Tuning a minibinder against a fungal YDG domain

The target is a YDG domain-containing protein from Orbiliaceae, modelled with this sequence: MSDNRVTGLTVKYGREHEDGAVQCMNGGSADINHGQKGEYVFIHADRDPHGRGITDVRLLITDEDYGSGDLAKGAGGKYRYLICSEEISNGYITDVALYRGHLDSAPYGWKRAYHPDVSADINYGRGGDYLYFIYKGDLGPRQHR

The starting binder is a 63-residue miniprotein: QTKEERIKELEETIKILEKILKKLKSSGYFDFGSSKGNYKIQWIFFEVVVAKHKLKKELKKLQ

Folding the sequences together gives this model.
């Protein structure tokens, strides 16, 4: 019951997927492509009771099309992906959100999915406010929380 | 190590990384859009992509 692990992230396309999507913490649009040309893009947090749980998230920003999961689908420019880790040395993630703003930082207590050489900003290299995928977890003992 | 030797090393290493990425992508475990794939394979793929990016940046600075 107290184990609300996120077991995966699913990218869904189309306006009908707004319901149940990862929401923007500060009241902005949950559509990753909001203000951009292209498809409606939503992230859904999977909470499969049979899943292992994810412990970390990174952002991939790239010129190469790696297929399904592109956060910028139909908007042109670079491709953007969220990459999950199940590495058991980290604490399990229990909470996820989007964050839109003008600061190059996450709210206190939250981590940002980031590209180690580029940016945490999903909007990097295109217009609009900063857009972060943020997460936090049950960071207790690795084997249990 | 000479500049020319370093450029050759980077070019050869990048080619090796590209072969690894191709093989990982063709493995059938690859899907960034859902948890149905294998997250360990996806994470390895991601790390190789990042490594290639760093090498390409260094190569550009030498040319």
């Amino acid at each position: 019951m107290s184990d609300n692990r996120v077991t995966g992230l699913t990218v869904k396309y189309g306006r009908e997927h707004e319901d149940g999507a990862v929401q923007c913490m500060n009241g902005g649009s949950a559509d990753i492509n909001h203000g951009q040309k292209g498809e409606y893009v939503f992230i859904h947090a999977d909470r499969d009771p049979h899943g292992r749980g994810i412990t970390d998230v990174r952002l991939l920003i790239t010129d190469e099309d790696y297929g399904s999961g592109d956060l910028a689908k139909g908007a042109g420019g670079k491709y953007r992906y969220l990459i999950c880790s199940e590495e058991i040395s980290n604490g399990y993630i229990t909470d996820v959100a989007l964050y839109r703003g003008h600061l190059d930082s996450a709210p206190y207590g939250w981590k940002r999915a980031y590209h180690p050489d580029v940016s945490a900003d999903i909007n990097y290299g295109r217009g609009g406010d900063y857009l972060y995928f943020i997460y936090k977890g049950d960071l207790g003992p690795r084997q249990h929380r | 190590q000479t500049k020319e030797e370093r450029i050759k090393e980077l070019e050869e290493t990048i080619k090796i990384l590209e072969k690894i990425l191709k093989k990982l992508k063709s493995s059938g475990y690859f899907d960034f859009g859902s948890s149905k794939g294998n997250y360990k394979i996806q994470w390895i793929f991601f790390e190789v992509v990042v490594a290639k990016h760093k090498l390409k940046k260094e190569l550009k600075k030498l040319q």

The site is a patch of beta strands and neighboring loops. The target's Leu60, Tyr66, Tyr81, Ile83 and Pro116 offer a greasy surface, with the charged Arg58, Glu64, Glu86 and Asp117 around it. The binder covers this with its second helix, which supplies Tyr39, Trp43, Phe46 and Val49 among others. The loop before that helix runs past the target's strand from Thr7 to Val11.

All structures and binding effects described here are computed, and none has been measured. Each mutant is built on the best design so far, the template, and compared with it. Substitutions are always in the binder.

The first mutant combines F30D and F46W, and it ranks worse. In the loop, Phe30 rests against the target's Tyr66, which aspartate only grazes. On the second helix, Trp46 keeps the old phenylalanine's partners and also reaches the target's Leu59 and His115. Yet the binder's Gly33 loses its backbone hydrogen bond to target Ser68, so a disturbed loop may outweigh the wider contact.

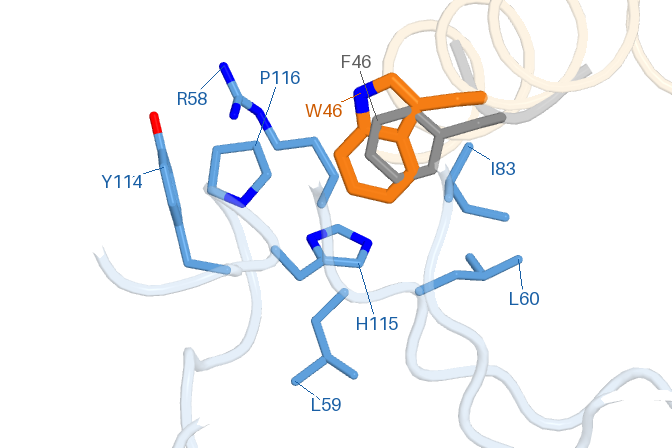
F46W near the target's Arg58, Leu60, Ile83 and Pro116, with the old side chain gray, the new one orange and target residues blue. These views use one predicted model apiece and draw its polar contacts as dashes; the discussion ignores those that don't recur across predictions.

With F30R and V50Q, predicted affinity falls sharply. Arg30 leaves the target's Tyr66 altogether, while Gln50 still meets target Pro116, now putting a polar group by a nonpolar ring. The Gly33 bond to Ser68 goes again, and the binder's Phe32 and Val49 both lose target Leu60. A charge at position 30 may unsettle the loop, though Gln50 could share the blame.

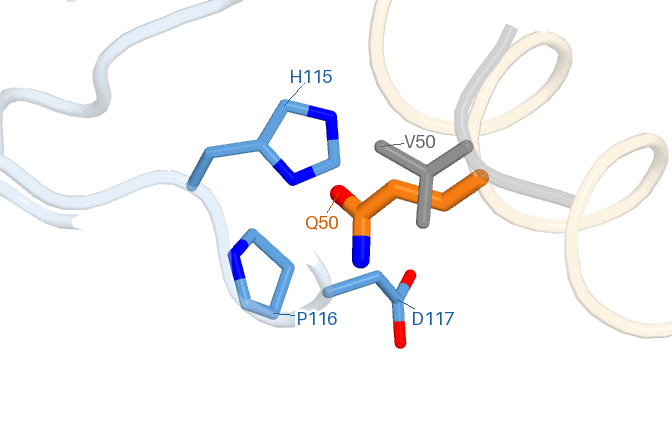
V50Q beside the target's His115, Pro116 and Asp117.

Y39K with H53E outperforms the template in silico. On the second helix, Lys39 trades tyrosine's hydrogen bond to the target's Leu9 backbone for one to Thr7. It still lies along Ile54, Cys84 and Glu86, where a positive charge should be welcome. Further down the helix, His53 only brushed the target, whereas Glu53 hydrogen bonds to its Thr62 and His115. The binder's Lys54 also gains a salt bridge to target Asp117. Either substitution could be responsible, and both enter the template.

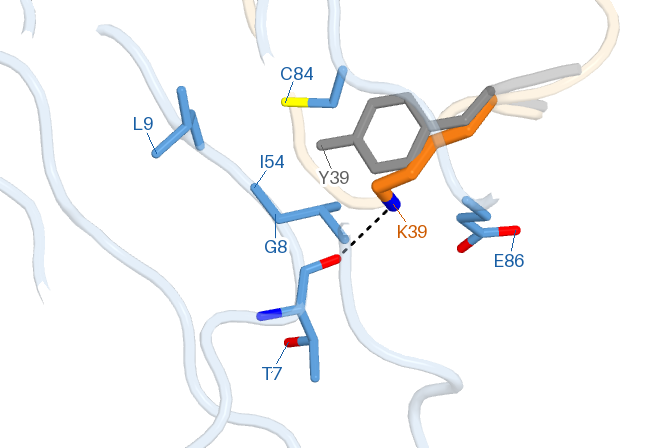
Y39K among the target's Thr7, Leu9, Ile54, Cys84 and Glu86.

Next come K40D and W43D, and the modelled interface deteriorates. Trp43 spreads across the target's Arg58, Ile83, Cys84 and Ser85. Aspartate exchanges that coverage for a salt bridge to Arg58 and sits close to the target's acidic Glu87. Position 40 merely swaps one like-charge neighbor for another, target Arg52 for Glu86. Lost packing and acid facing acid probably cost more than the bridge returns.

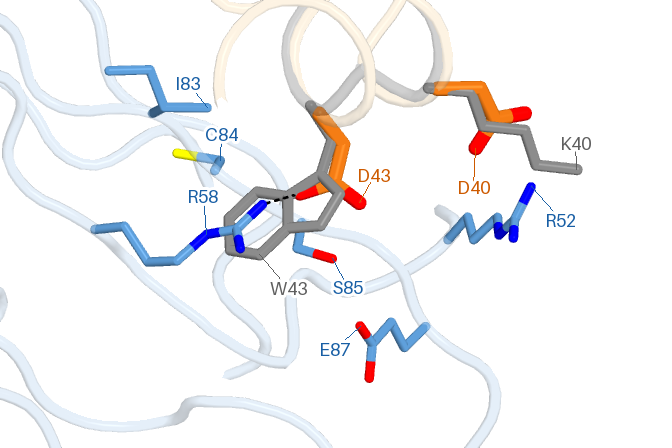
W43D and K40D near the target's Arg52, Arg58, Ile83 and Glu87.

The K39F and F45M mutant ranks about level, so the template stays. Phe39 cannot make lysine's hydrogen bond to the target's Thr7 but keeps its contacts with Ile54, Cys84 and Glu86. Met45, also on the second helix, takes over phenylalanine's place against target Tyr66. Preserved packing may be enough here, perhaps helped by a new salt bridge from the binder's Lys40 to target Glu87.

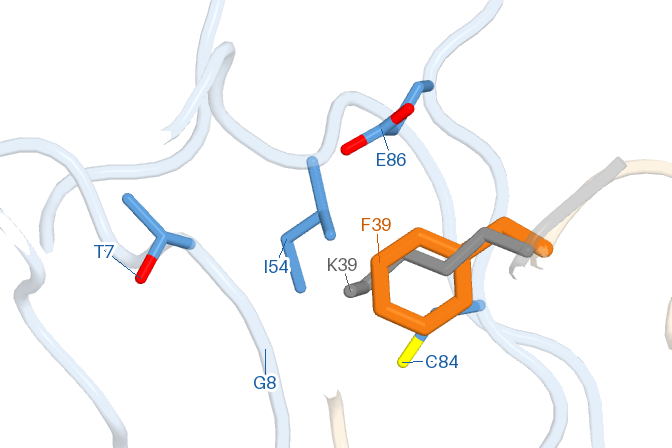
K39F beside the target's Thr7, Ile54, Cys84 and Glu86.

When K25R is paired with F32L, predicted affinity rises. Lys25, on the first helix, only skims the target's Tyr66, while arginine settles against it, as its flat, charged tip often does with aromatic rings. In the loop, Leu32 gives up phenylalanine's contact with Tyr66 but holds the target's Tyr81 and Ile83. The binder's Ser35 adds a hydrogen bond to target Thr10. The two substitutions may work together, one taking over Tyr66 as the other leaves it, and both are carried forward.

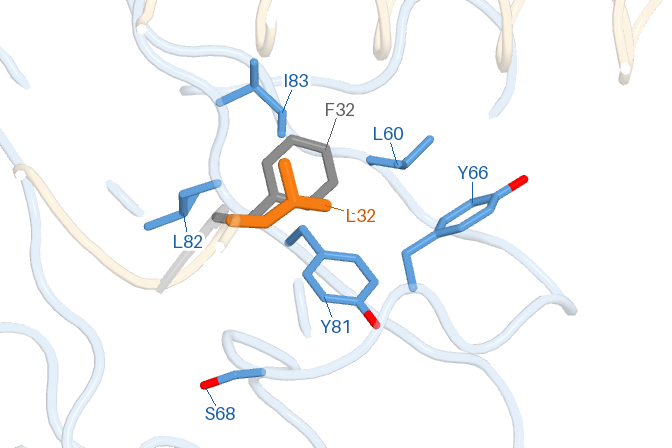
F32L near the target's Tyr66, Tyr81 and Ile83.

R25A plus S34A underperforms in silico. Alanine is too short to reach the target's Tyr66 from position 25. In the loop, residue 34 has only fleeting contact with target Leu9 and Thr10, whether it is serine or alanine. That makes the missing arginine the likelier cause.

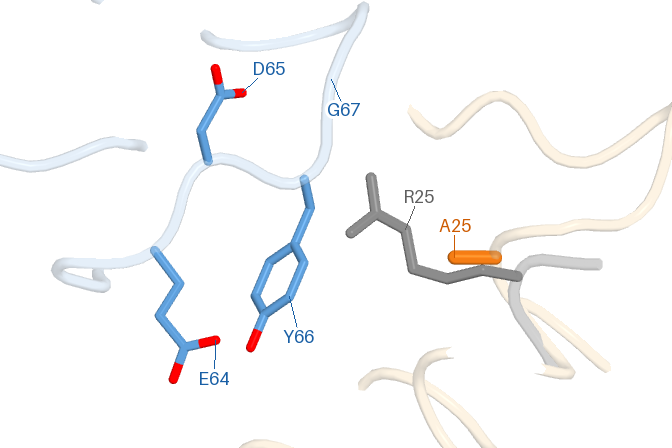
R25A opposite the target's loop from Glu64 to Gly67.

Substituting K39L and F45I gives a mutant that ranks worse. Leu39 touches the target's Cys84 and Glu86 but loses Ile54 and the hydrogen bond to Thr7. Ile45 fails to reach target Tyr66, which both phenylalanine and methionine could. The loop also rearranges: Leu32 engages Tyr66, while Gly33 loses its backbone bonds to the target's Val11 and Ser68. These shorter, branched side chains seem to fit less well.

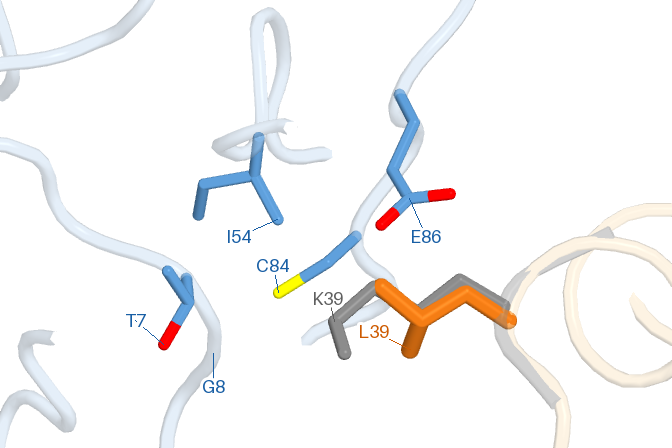
K39L near the target's Thr7, Ile54, Cys84 and Glu86.

K39H and E53K together lower predicted affinity. His39 hydrogen bonds to the target's Glu86 but, like leucine, lets go of Thr7 and Ile54. Lys53 loses glutamate's bonds to target Thr62 and His115, plausibly because it cannot accept a hydrogen bond. The binder's Ser35 sheds contacts as well, so the losses are spread along the site.

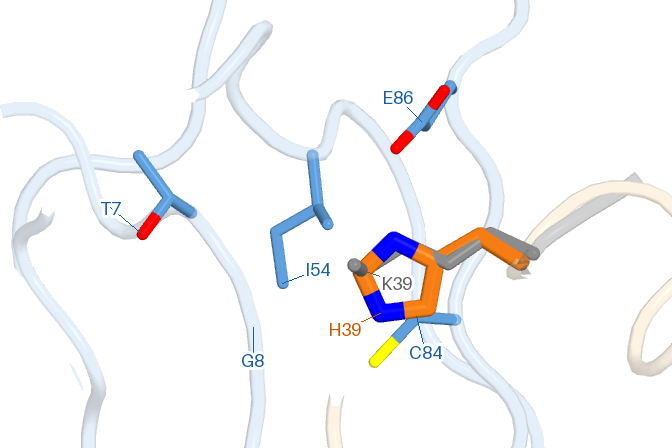
K39H with the target's Thr7, Ile54, Cys84 and Glu86.

With K40F and V49I, the modelled interface deteriorates. Phe40 removes a positive charge near the target's Arg52 but finds no lasting partner. Ile49 sits against target Leu60 and Tyr66 just as valine does. The contacts do not explain this result.

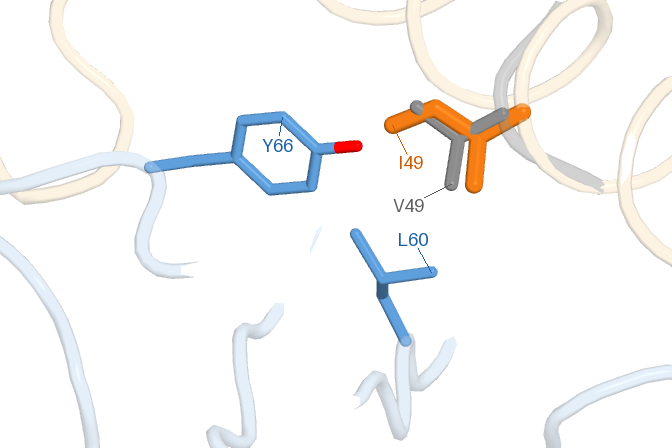
V49I against the target's Leu60 and Tyr66.

The mutant carrying E53Q and K54R ranks better. Gln53 keeps a hydrogen bond to the target's His115 and switches from Thr62 to the backbone of Ile61. Unlike glutamate, its amide can donate as well as accept, and it brings no negative charge to an acidic neighborhood. Arg54 preserves lysine's salt bridge to target Asp117, and the binder's Lys56 gains one to target Glu64. Better charge matching may explain the gain, and this pair joins the template.

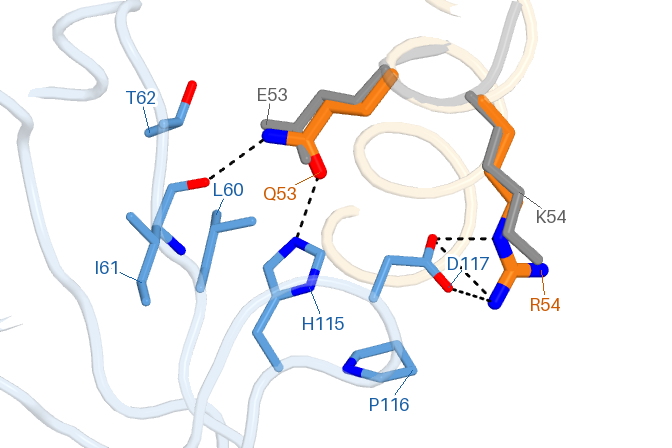
E53Q and K54R near the target's Ile61, Thr62, His115 and Asp117.

W43M with F46Y leaves predicted affinity essentially unchanged, and neither is kept. Met43 covers most of tryptophan's patch, missing only the target's Cys84. Tyr46 loses target Pro116, but its hydroxyl allows hydrogen bonds to the backbone of Leu59 and Tyr114. Those bonds may just offset the cost of burying a polar group.

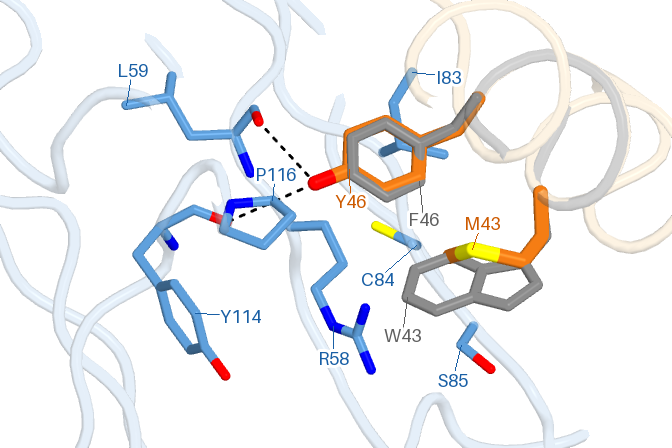
F46Y and W43M by the target's Arg58, Leu59, Ile83, Tyr114 and Pro116.

Pairing S35G with W43M also ranks about the same, leaving the template in place. Met43 here touches the target's Ile83 and Ser85. Gly35 forfeits serine's side-chain hydrogen bonds to target Thr10 and Asp46, but the backbone bonds to Leu9 and Thr10 survive. This suggests that the backbone does the more important work at this loop position.

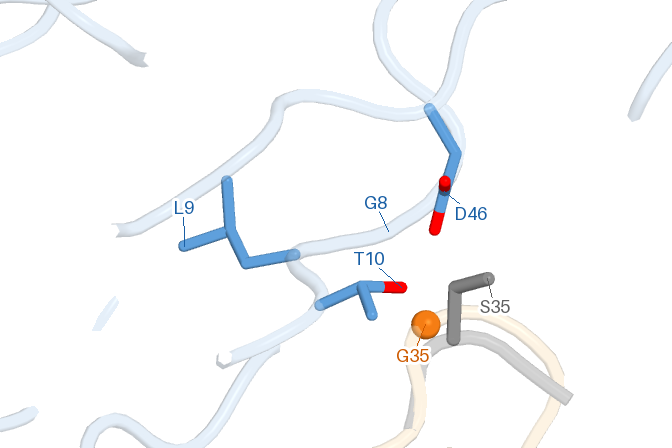
S35G beside the target's Gly8, Leu9, Thr10 and Asp46.

I16E and S34D make no clear difference in silico and are not adopted. Position 16, on the first helix, stays away from the target with either side chain. Asp34 skims target Leu9 and Thr10 as lightly as serine does. Neither position appears to contribute much to the interface.

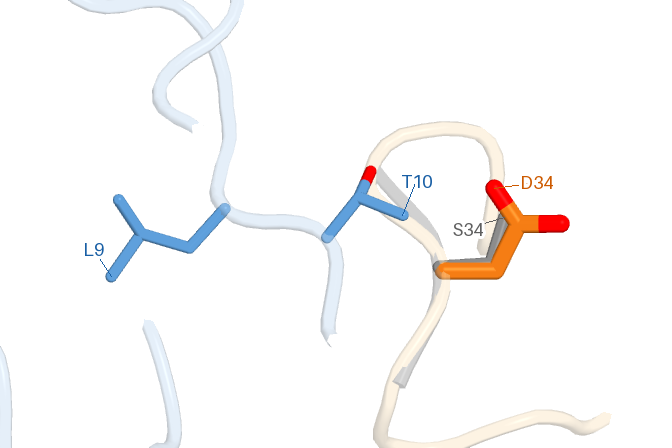
S34D near the target's Leu9 and Thr10.

The combination of S35K and F45Y ranks far worse. Tyr45 still lies against the target's Tyr66, but Lys35 loses everything serine held, including the backbone bonds to target Leu9 and Thr10. Nearby, Gly33 parts from target Val11. Since glycine is tolerated at position 35, the likely problem is a long side chain pushing the loop off the strand.

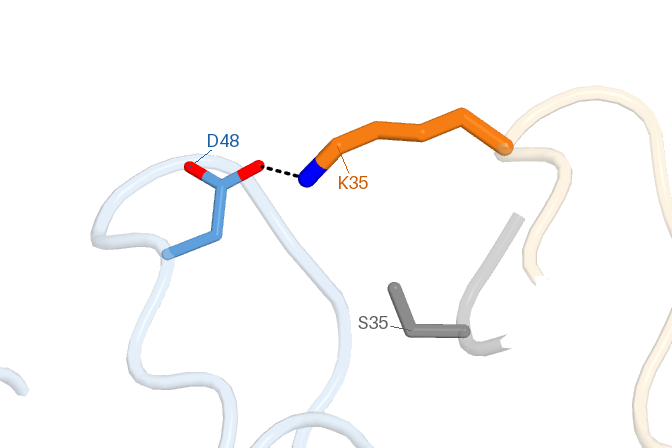
S35K with the target's Asp48, the old binder laid onto the new pose.

For K40P and W43L, the modelled interface holds about steady, as does the template. Residue 40 has no persistent partner before or after. Leu43 keeps the target's Arg58 and Ser85 while losing Ile83 and Cys84, and the binder's Glu47 picks up a salt bridge to Arg58. Position 43 seems to accept a smaller nonpolar side chain.

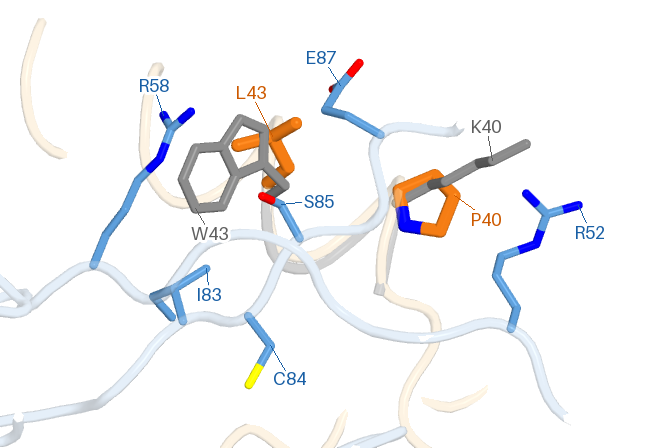
W43L and K40P near the target's Arg52, Arg58, Ile83 and Ser85.

S35L and R54Y bring a steep fall in predicted affinity. Leu35 still touches the target's Gly8 and Asp46, but serine's hydrogen bonds are gone, backbone ones included. Tyr54 loses the salt bridge to target Asp117, and the bridge from binder Lys56 to target Glu64 disappears too. Bulk at position 35 again looks harmful, although the lost charge pairs could matter as much.

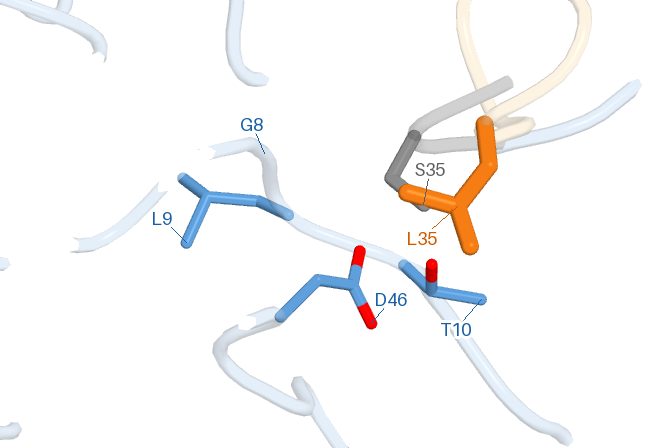
S35L among the target's Gly8, Leu9, Thr10 and Asp46.

F30I together with V50Y underperforms the template in silico. Phe30 by now only brushes the target's Tyr66, and isoleucine loses even that. Tyr50 adds target His115 to valine's contact with Pro116, but the binder's Ser35 loses its backbone bonds to target Leu9 and Thr10. Either substitution might shift the loop out of place.

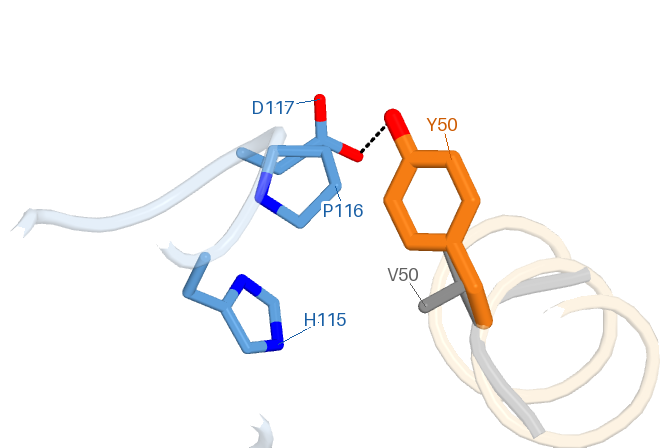
V50Y against the target's His115, Pro116 and Asp117.

With Q53F and K56Q, predicted affinity falls. Phe53 rests against the target's Asp117 and Val118 but cannot make glutamine's hydrogen bonds to Ile61 and His115. Neutral Gln56 gives up the salt bridge to target Glu64. This end of the helix appears to gain more from polar pairing than from added nonpolar contact.

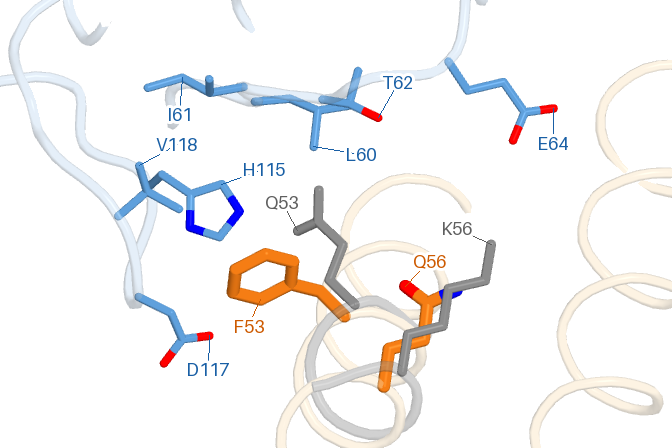
Q53F and K56Q near the target's Ile61, Glu64, His115, Asp117 and Val118.

The best design overall carries K25R, F32L, Y39K, H53Q and K54R. It ranks far better than the start, and its interface is predicted with confidence. Its sequence is: QTKEERIKELEETIKILEKILKKLRSSGYFDLGSSKGNKKIQWIFFEVVVAKQRLKKELKKLQ

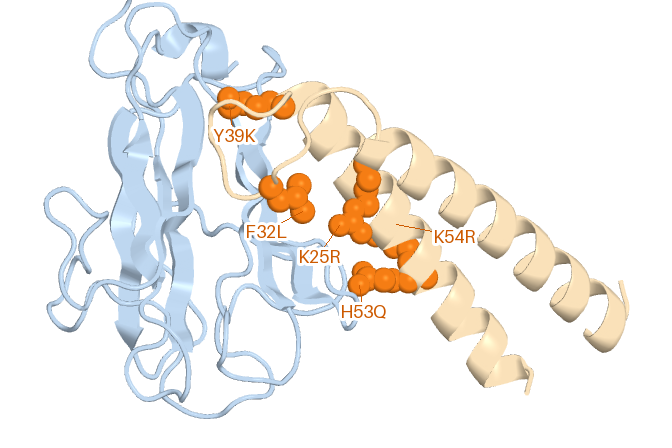
The final complex, with the target pale blue, the binder pale orange and side chains that differ from the start as orange spheres.

Since the substitutions came in pairs, the preferences at single positions are inferences. The predictions favor a nonpolar center: binder Leu32 on the target's Tyr81 and Ile83, an aromatic ring at 46 over Leu60 and Ile83, and valine at 49 and 50. Position 43 accepts tryptophan, methionine or leucine. The target's Tyr66 is well served by arginine at 25 and phenylalanine or methionine at 45.

They also favor a loop whose backbone bonds to the target's Leu9 to Val11, with glycine at 33 and serine or glycine at 35. Position 39 suits a side chain that reaches target Ile54, such as lysine or phenylalanine. Toward the end of the second helix, the preferred pattern is glutamine at 53, bonding to the target's Ile61 and His115, with positive residues at 52, 54 and 56 facing Glu64 and Asp117. The models argue against bulky side chains at 35, charges at 30, acids at 40 and 43 together, and trading those polar pairs for aromatic contact.